An arginine on one helix of the target, a DUF1870 family protein from Alphaproteobacteria, does double duty: it lies against an aromatic ring of the starting nanobody and pairs with one of its glutamates. All structures and outcomes here are computed, not measured.

Target: MTPAEFRVLREGLGLAERDVSMLTLATETQIKMWERGSEPVPEREGGLVADLDREVERRLAEALVRAVSREEITLKLFKNAMDFKKAGPDMSPIPPMLAYRCHCALVGRLARALRRDGKTVDIVYS

Starting nanobody: EVQLVESGGGVVQPGRSLRLSCAASGFTFSSSAMHWVRQAPGKGLEWIGNILSDGDTFYNPSLKSLVTISRDDSTNTLYLQMNSLRAEDTAIYYCARGSPGLPVFEDEPLFDSWGKGTLVTVSS

Modelled complex:
């Protein structure tokens, strides 16, 4: 995984360097060095971020199947991490501390994909 | 088949405590978020709180001091401890499973499975 690919994955999930630090147990300084290309991205830590992206993409594919017959779609976005946790979605295997960020990324990707397919899409707070 | 069976309801005097149980089967209980919801006679559903797969709990602020939710993953059992019961706590109490997928469409339910409920009557 290249430094640029690692940065693209992190930003595409809506993760700050702090979030990746919690996931990988690497320091924010180390993550900055990986993204700048000052050090190579370790295979394990790069793989952890890639696994999150793959899980979000899997959930996106499932949501698109559920939407096939719909022409007008309203998506829900939880306003904050607390409201998300109160609803209690099972996001396994996504770590709970990252689940809200992954939810936000999923809703954004889903809205974009559905609009590309010509559907009418609104996003509302849950 | 997902099954949720509440028990422990009945008639109780004001000021007393009661523990409700919910026996779960047909799914991986230890990976699921579980909720308690109640419905008083003639009222809408009121969310009581939840417990996530990692043991974190969240409560309706109006009930936070009166209730405790716990789980036993070895017996697939969800619990609701209620203290200092009042007449307004008379309701049907339901356990519910949080939807195992992330519900992103507005019309998708947050809870995909419900028990039949257990009646708690607080009578002076």
């Amino acid at each position: 995984m290249t430094p640029a690919e690692f940065r693209v994955l992190r930003e595409g999930l809506g993760l700050a360097e702090r979030d990746v630090s919690m996931l990988t147990l690497a320091t924010e300084t180390q993550i900055k060095m990986w993204e700048r290309g000052s050090e190579p991205v370790p295979e394990r830590e790069g793989g952890l971020v890639a696994d999150l992206d793959r899980e979000v993409e899997r959930r996106l594919a499932e949501a698109l199947v559920r939407a096939v017959s719909r022409e007008e779609i309203t998506l829900k976005l939880f306003k904050n991490a607390m409201d998300f946790k109160k609803a209690g979605p099972d996001m396994s295997p996504i770590p709970p501390m990252l689940a809200y960020r992954c939810h936000c990324a999923l809703v954004g990707r889903l809205a974009r994909a559905l609009r590309r397919d010509g559907k009418t899409v609104d996003i509302v707070y849950s | 088949e997902v099954q949720l069976v509440e028990s422990g309801g009945g008639v109780v005097q004001p000021g007393r405590s009661l523990r409700l149980s919910c026996a779960a089967s047909g799914f991986t209980f230890s990976s699921s978020a579980m909720h308690w919801v109640r419905q008083a006679p003639g009222k809408g559903l009121e969310w009581i709180g939840n417990i996530l797969s990692d043991g974190d709990t969240f409560y309706n602020p109006s009930l936070k001091s009166l209730v405790t939710i716990s789980r036993d993953d070895s017996t697939n059992t969800l619990y609701l401890q209620m203290n200092s019961l009042r007449a307004e706590d008379t309701a049907i109490y339901y356990c519910a499973r949080g939807s195992p997928g992330l519900p992103v469409f507005e019309d998708e339910p947050l809870f995909d499975s419900w028990g039949k409920g257990t009646l708690v009557t607080v009578s002076s």

Numbering is sequential along each chain, and every replacement is in the binder.

## Step 1

Q: If we introduce Asp54Leu + Phe105Arg, should we expect improvement?

A: No, expect a decline. The binder's CDR3 Phe105 nestles among target Ala63, Ala67, Ile73, Leu75 and Leu110, while CDR2 Asp54 only grazes the target. Arginine probably suits this greasy, arginine-rimmed pocket poorly, though neither replacement is isolated.

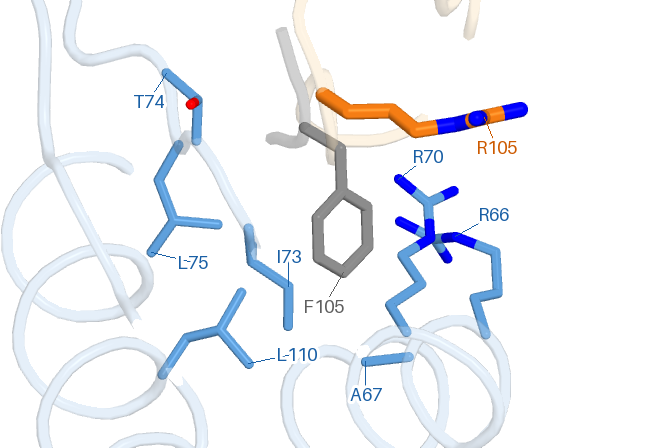
Phe105Arg overlaid on the earlier pose near target Arg66, Ile73 and Leu75, with the old side chain gray, the new orange and the target blue. In every panel, a dashed line is a polar contact in that particular model; the description keeps to bonds found in a majority of the models.

## Step 2

Q: Does Val104Tyr + Phe105Val + Asp107Tyr raise, lower or preserve predicted binding?

A: It lowers it. In the starting CDR3, Val104 touches target Leu106 and Leu110, and Asp107 pairs with target Arg70. The variant cannot be placed reliably, but crowding, an underfilled pocket and the lost charge are plausible causes.

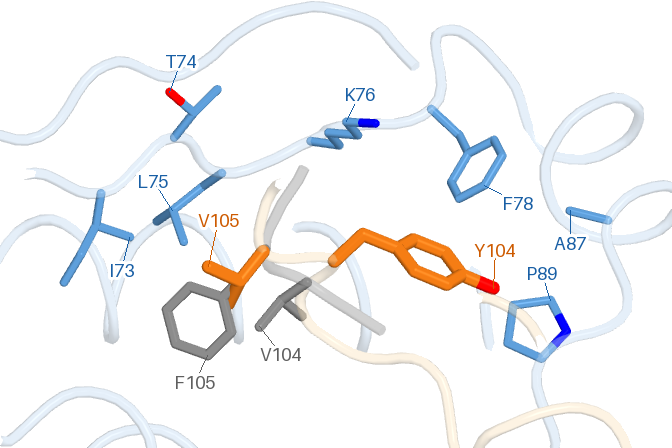
Val104Tyr + Phe105Val near target Ile73, Leu75 and Lys76.

## Step 3

Q: How does predicted affinity change with Ser31Tyr + Leu52Val + Asp54Phe?

A: It falls. The original CDR1 and CDR2 residues only skim target Asp90, Lys85, Gly88 and Pro96. This edge may not accommodate the added rings, though their placement is uncertain.

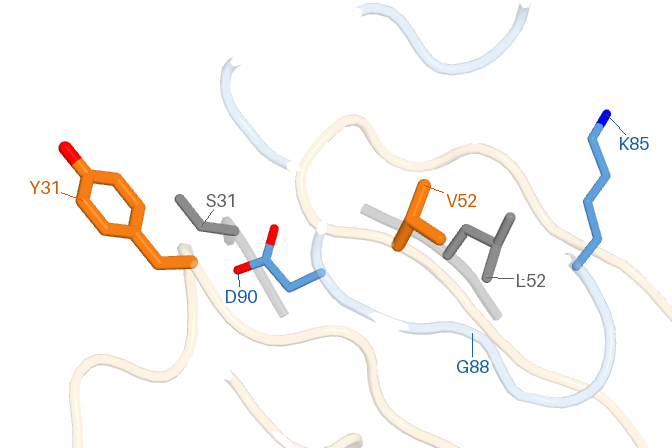
Ser31Tyr + Leu52Val near target Lys85, Gly88 and Asp90.

## Step 4

Q: Is Ala33Val + Pro100Phe + Leu102Phe a predicted downgrade?

A: Yes, and the starting design remains the current lead. CDR1 Ala33 and CDR3 Pro100 and Leu102 lie along the target loop from Gly88 to Met91. Enlarging all three may crowd it.

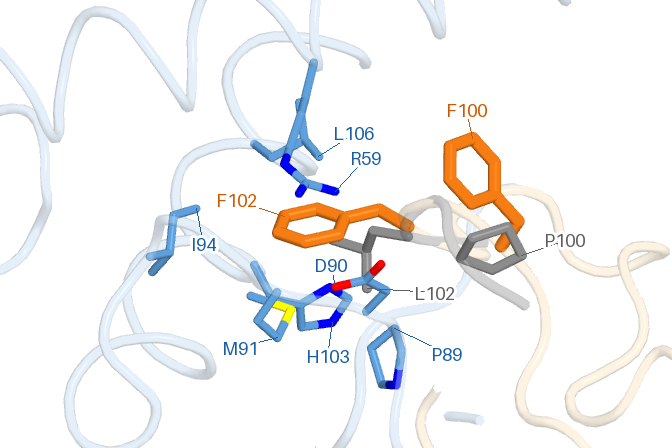
Pro100Phe + Leu102Phe near target Pro89, Asp90 and Met91.

## Step 5

Q: Is Pro103Gln enhancing, neutral or detrimental for modelled affinity?

A: Enhancing, and it is carried forward. This CDR3 glutamine keeps proline's contact with target Pro89 and adds packing and a hydrogen bond to target Lys76. That bond may help, as may a freer backbone, since neighbouring contacts also shift.

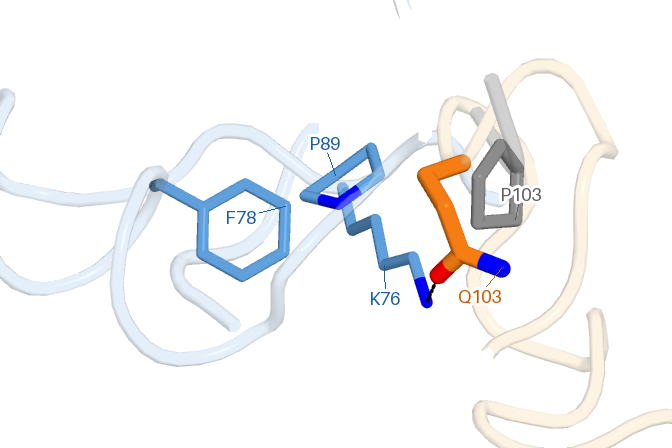
Pro103Gln near target Lys76 and Pro89.

## Step 6

Q: What happens to predicted binding with Ser99Asn + Pro100Phe + Gln103Pro?

A: It probably deteriorates. Binder positions 99 and 100 have little hold on the target, while restoring proline removes the amide that bonds to target Lys76. Without a dependable structure, that loss is only a likely contributor.

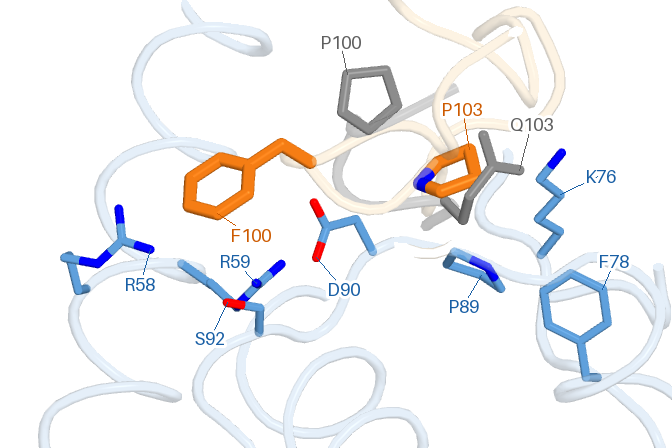
Pro100Phe + Gln103Pro near target Lys76, Pro89 and Asp90.

## Step 7

Q: Should we expect Phe105Glu to improve the binder?

A: No, expect a steep decline. The ring's packing against target Ala63, Ile73 and Leu75 gives way to no clear binding arrangement. Burying a carboxylate probably costs more than the nearby target arginines repay.

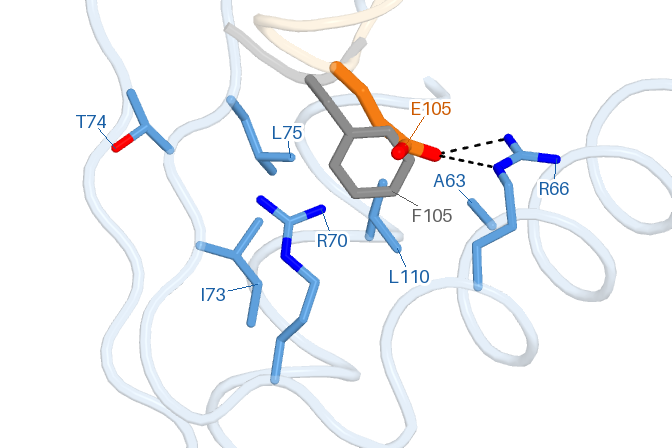
Phe105Glu near target Arg66, Arg70 and Leu75.

## Step 8

Q: Does Ser31Asn + Val104His + Glu108Lys raise, lower or preserve predicted binding?

A: It lowers it sharply. Binder Val104 rests on target Leu106, Val107 and Leu110, and binder Glu108 forms a salt bridge with target Arg66. Histidine may fit that nonpolar patch badly, and lysine may turn attraction into repulsion.

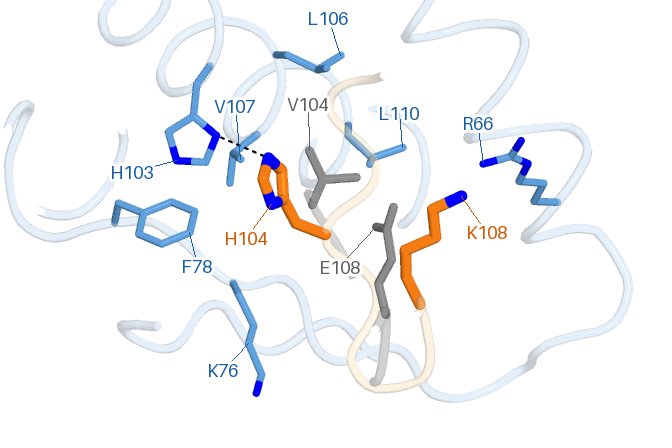
Val104His + Glu108Lys near target Arg66, Leu106 and Leu110.

## Step 9

Q: How does predicted affinity respond to Glu106Val?

A: It holds steady, and the current lead stays. This CDR3 position trades contact with target Val124 for Lys76 but keeps its backbone hydrogen bond to target Thr74, which either residue can make.

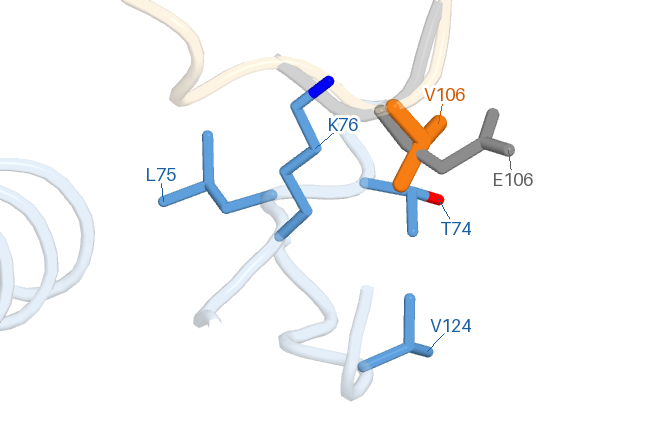
Glu106Val near target Thr74, Lys76 and Val124.

## Step 10

Q: Should Leu52His count as a predicted downgrade?

A: No, essentially a lateral move, and it is not kept. Leucine's packing against target Lys85 becomes light contact with target Lys85, Pro89 and Asp90, suggesting that this packing contributes little.

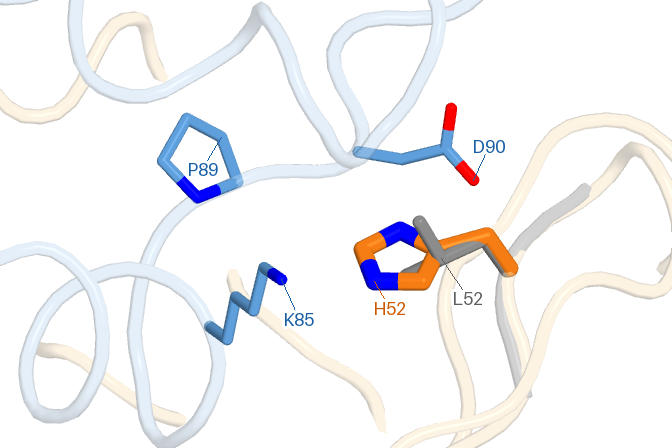
Leu52His near target Lys85, Pro89 and Asp90, with the old binder overlaid on the new pose.

## Step 11

Q: Is Glu106Asp enhancing, neutral or detrimental for computed affinity?

A: Neutral, so glutamate stays. The shorter acid loses target Val124 but retains the backbone bond to target Thr74, apparently the more important contact.

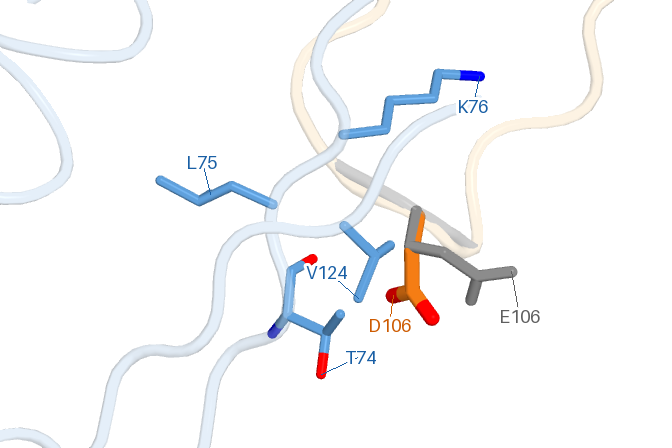
Glu106Asp near target Thr74 and Val124.

## Step 12

Q: What happens to predicted binding with Ser31Arg + Leu52His + Leu102Ser?

A: It probably improves, and all three are kept. Binder Arg31 reaches target Ser92, and binder His52 bonds to the backbone of target Lys85. Binder Ser102 exchanges leucine's packing for a hydrogen bond to target Arg59.

Elsewhere, binder Ser53 gains bonds to target Asp90, while binder Gln103 lets go of target Lys76. Polar side chains seem to suit this rim, but no single replacement can take the credit.

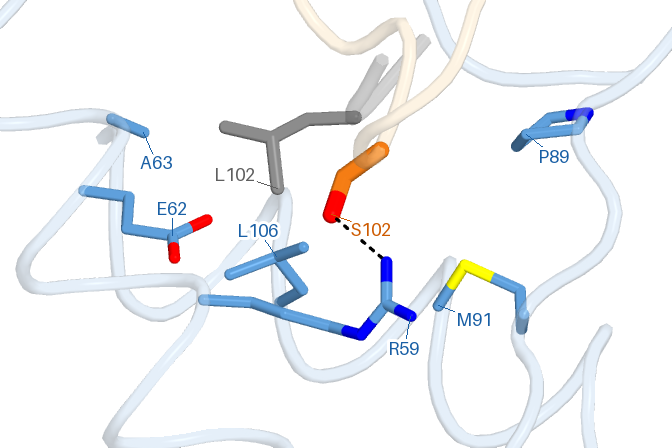
Leu102Ser near target Arg59, Glu62 and Ala63.

## Step 13

Q: If we introduce Ala33Val + Gly98Ser, should we expect improvement?

A: Yes, and both join the current lead. Valine settles against target Gly88, and the CDR3 serine bonds to the backbone of target Ala87, where glycine has no lasting contact. Together they may fit this loop more snugly, although binder Ser53 loses its bonds to target Asp90.

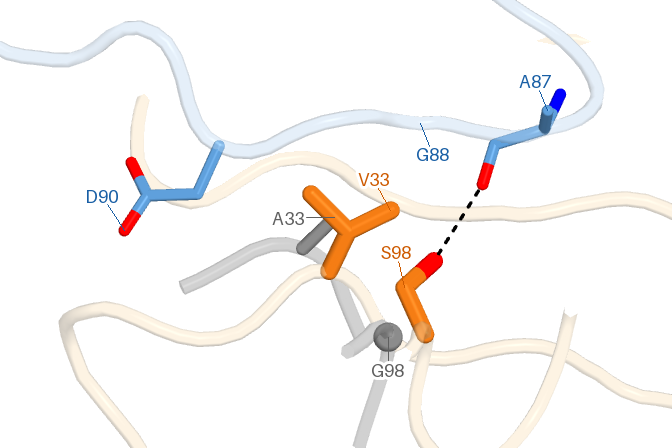
Ala33Val + Gly98Ser near target Ala87, Gly88 and Asp90.

## Step 14

Q: Does Phe105Tyr raise, lower or preserve predicted binding?

A: It raises it, and is carried forward. Tyrosine retains the ring's packing, adds contact with target Arg70 and hydrogen bonds to the backbone of target Ala63. Unlike arginine, valine or glutamate, it offers both an aromatic ring and a polar tip, which probably explains the gain.

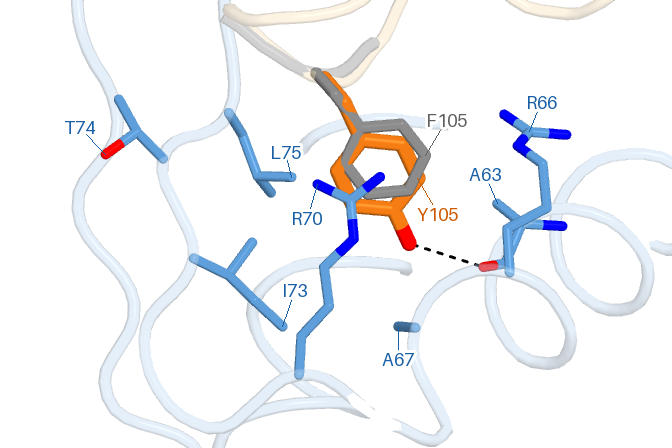
Phe105Tyr near target Ala63, Arg66 and Arg70.

## Step 15

Q: How does predicted affinity change with Glu106Val in the current lead?

A: It falls, so glutamate remains. The backbone bond to target Thr74 survives and binder Asp56 gains a salt bridge to target Lys85, but binder Tyr105 loses target Ala67 and binder Leu110 loses target Pro89. These losses may explain why a previously neutral replacement now hurts.

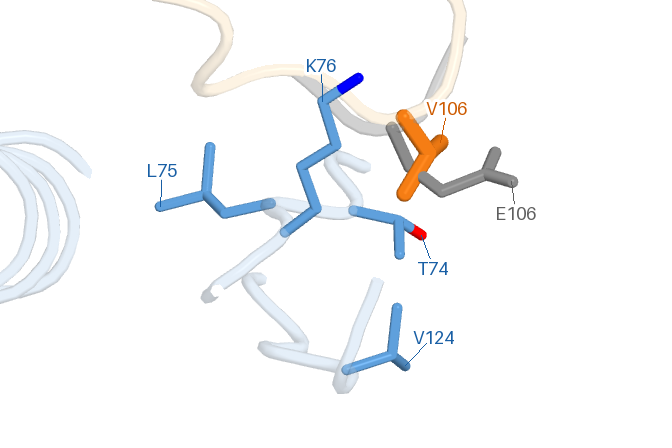
Glu106Val near target Thr74, Leu75 and Lys76.

## Step 16

Q: Is Gln103Met a predicted downgrade from the current lead?

A: Yes, a large one. Both side chains touch target Pro89. Binder Leu110 loses that same proline, while binder Asp56 gains a salt bridge to target Lys85. These modest shifts do not explain the size of the drop.

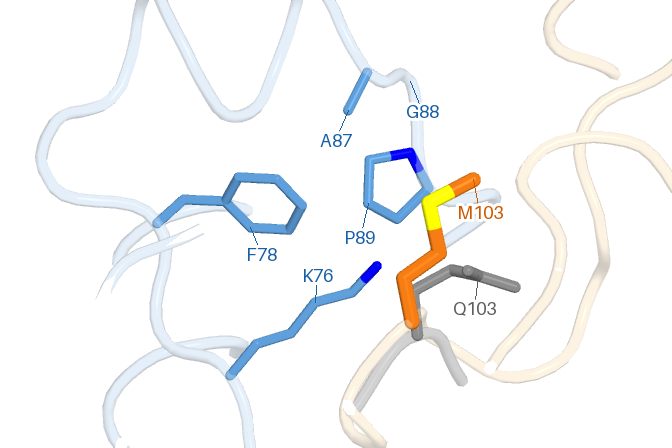
Gln103Met near target Lys76, Phe78 and Pro89.

## The resulting design

The best design comes from step 14 and is predicted to bind far better than the start. It carries Ser31Arg + Ala33Val + Leu52His + Gly98Ser + Leu102Ser + Pro103Gln + Phe105Tyr.

Sequence: EVQLVESGGGVVQPGRSLRLSCAASGFTFSRSVMHWVRQAPGKGLEWIGNIHSDGDTFYNPSLKSLVTISRDDSTNTLYLQMNSLRAEDTAIYYCARSSPGSQVYEDEPLFDSWGKGTLVTVSS

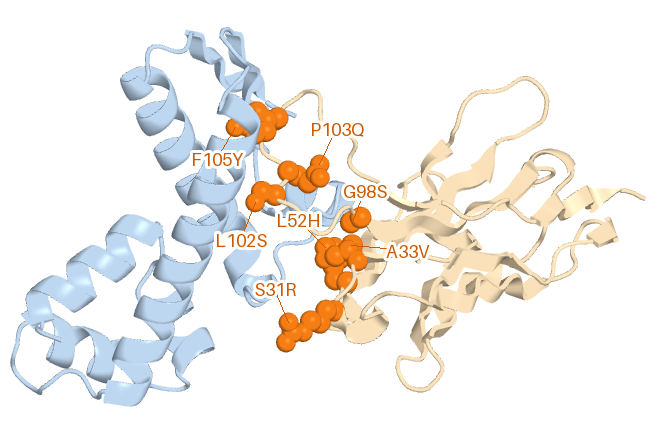
The final complex, with the target pale blue, the binder pale orange and the changed side chains as orange spheres.

## What this target wants

The predictions favor a binder anchored by CDR3. Position 105 wants an aromatic ring, preferably tyrosine, and Val104 suits the adjoining nonpolar patch. The backbones of binder residues 104 and 106 pair with target Lys76 and Thr74, while acids at binder 107 and 108 meet target Arg70 and Arg66.

Around this core, binder Trp47, Asn50 and Phe58 hold the target's Lys85 and Lys86 region. The models prefer glutamine at binder 103, and favor Arg31, His52 and Ser102 as one group and Val33 and Ser98 as another. They disfavor charge at binder 105 and methionine at 103, along with combinations that enlarge 104, remove the salt-bridging acids or add large nonpolar rings beside the target loop.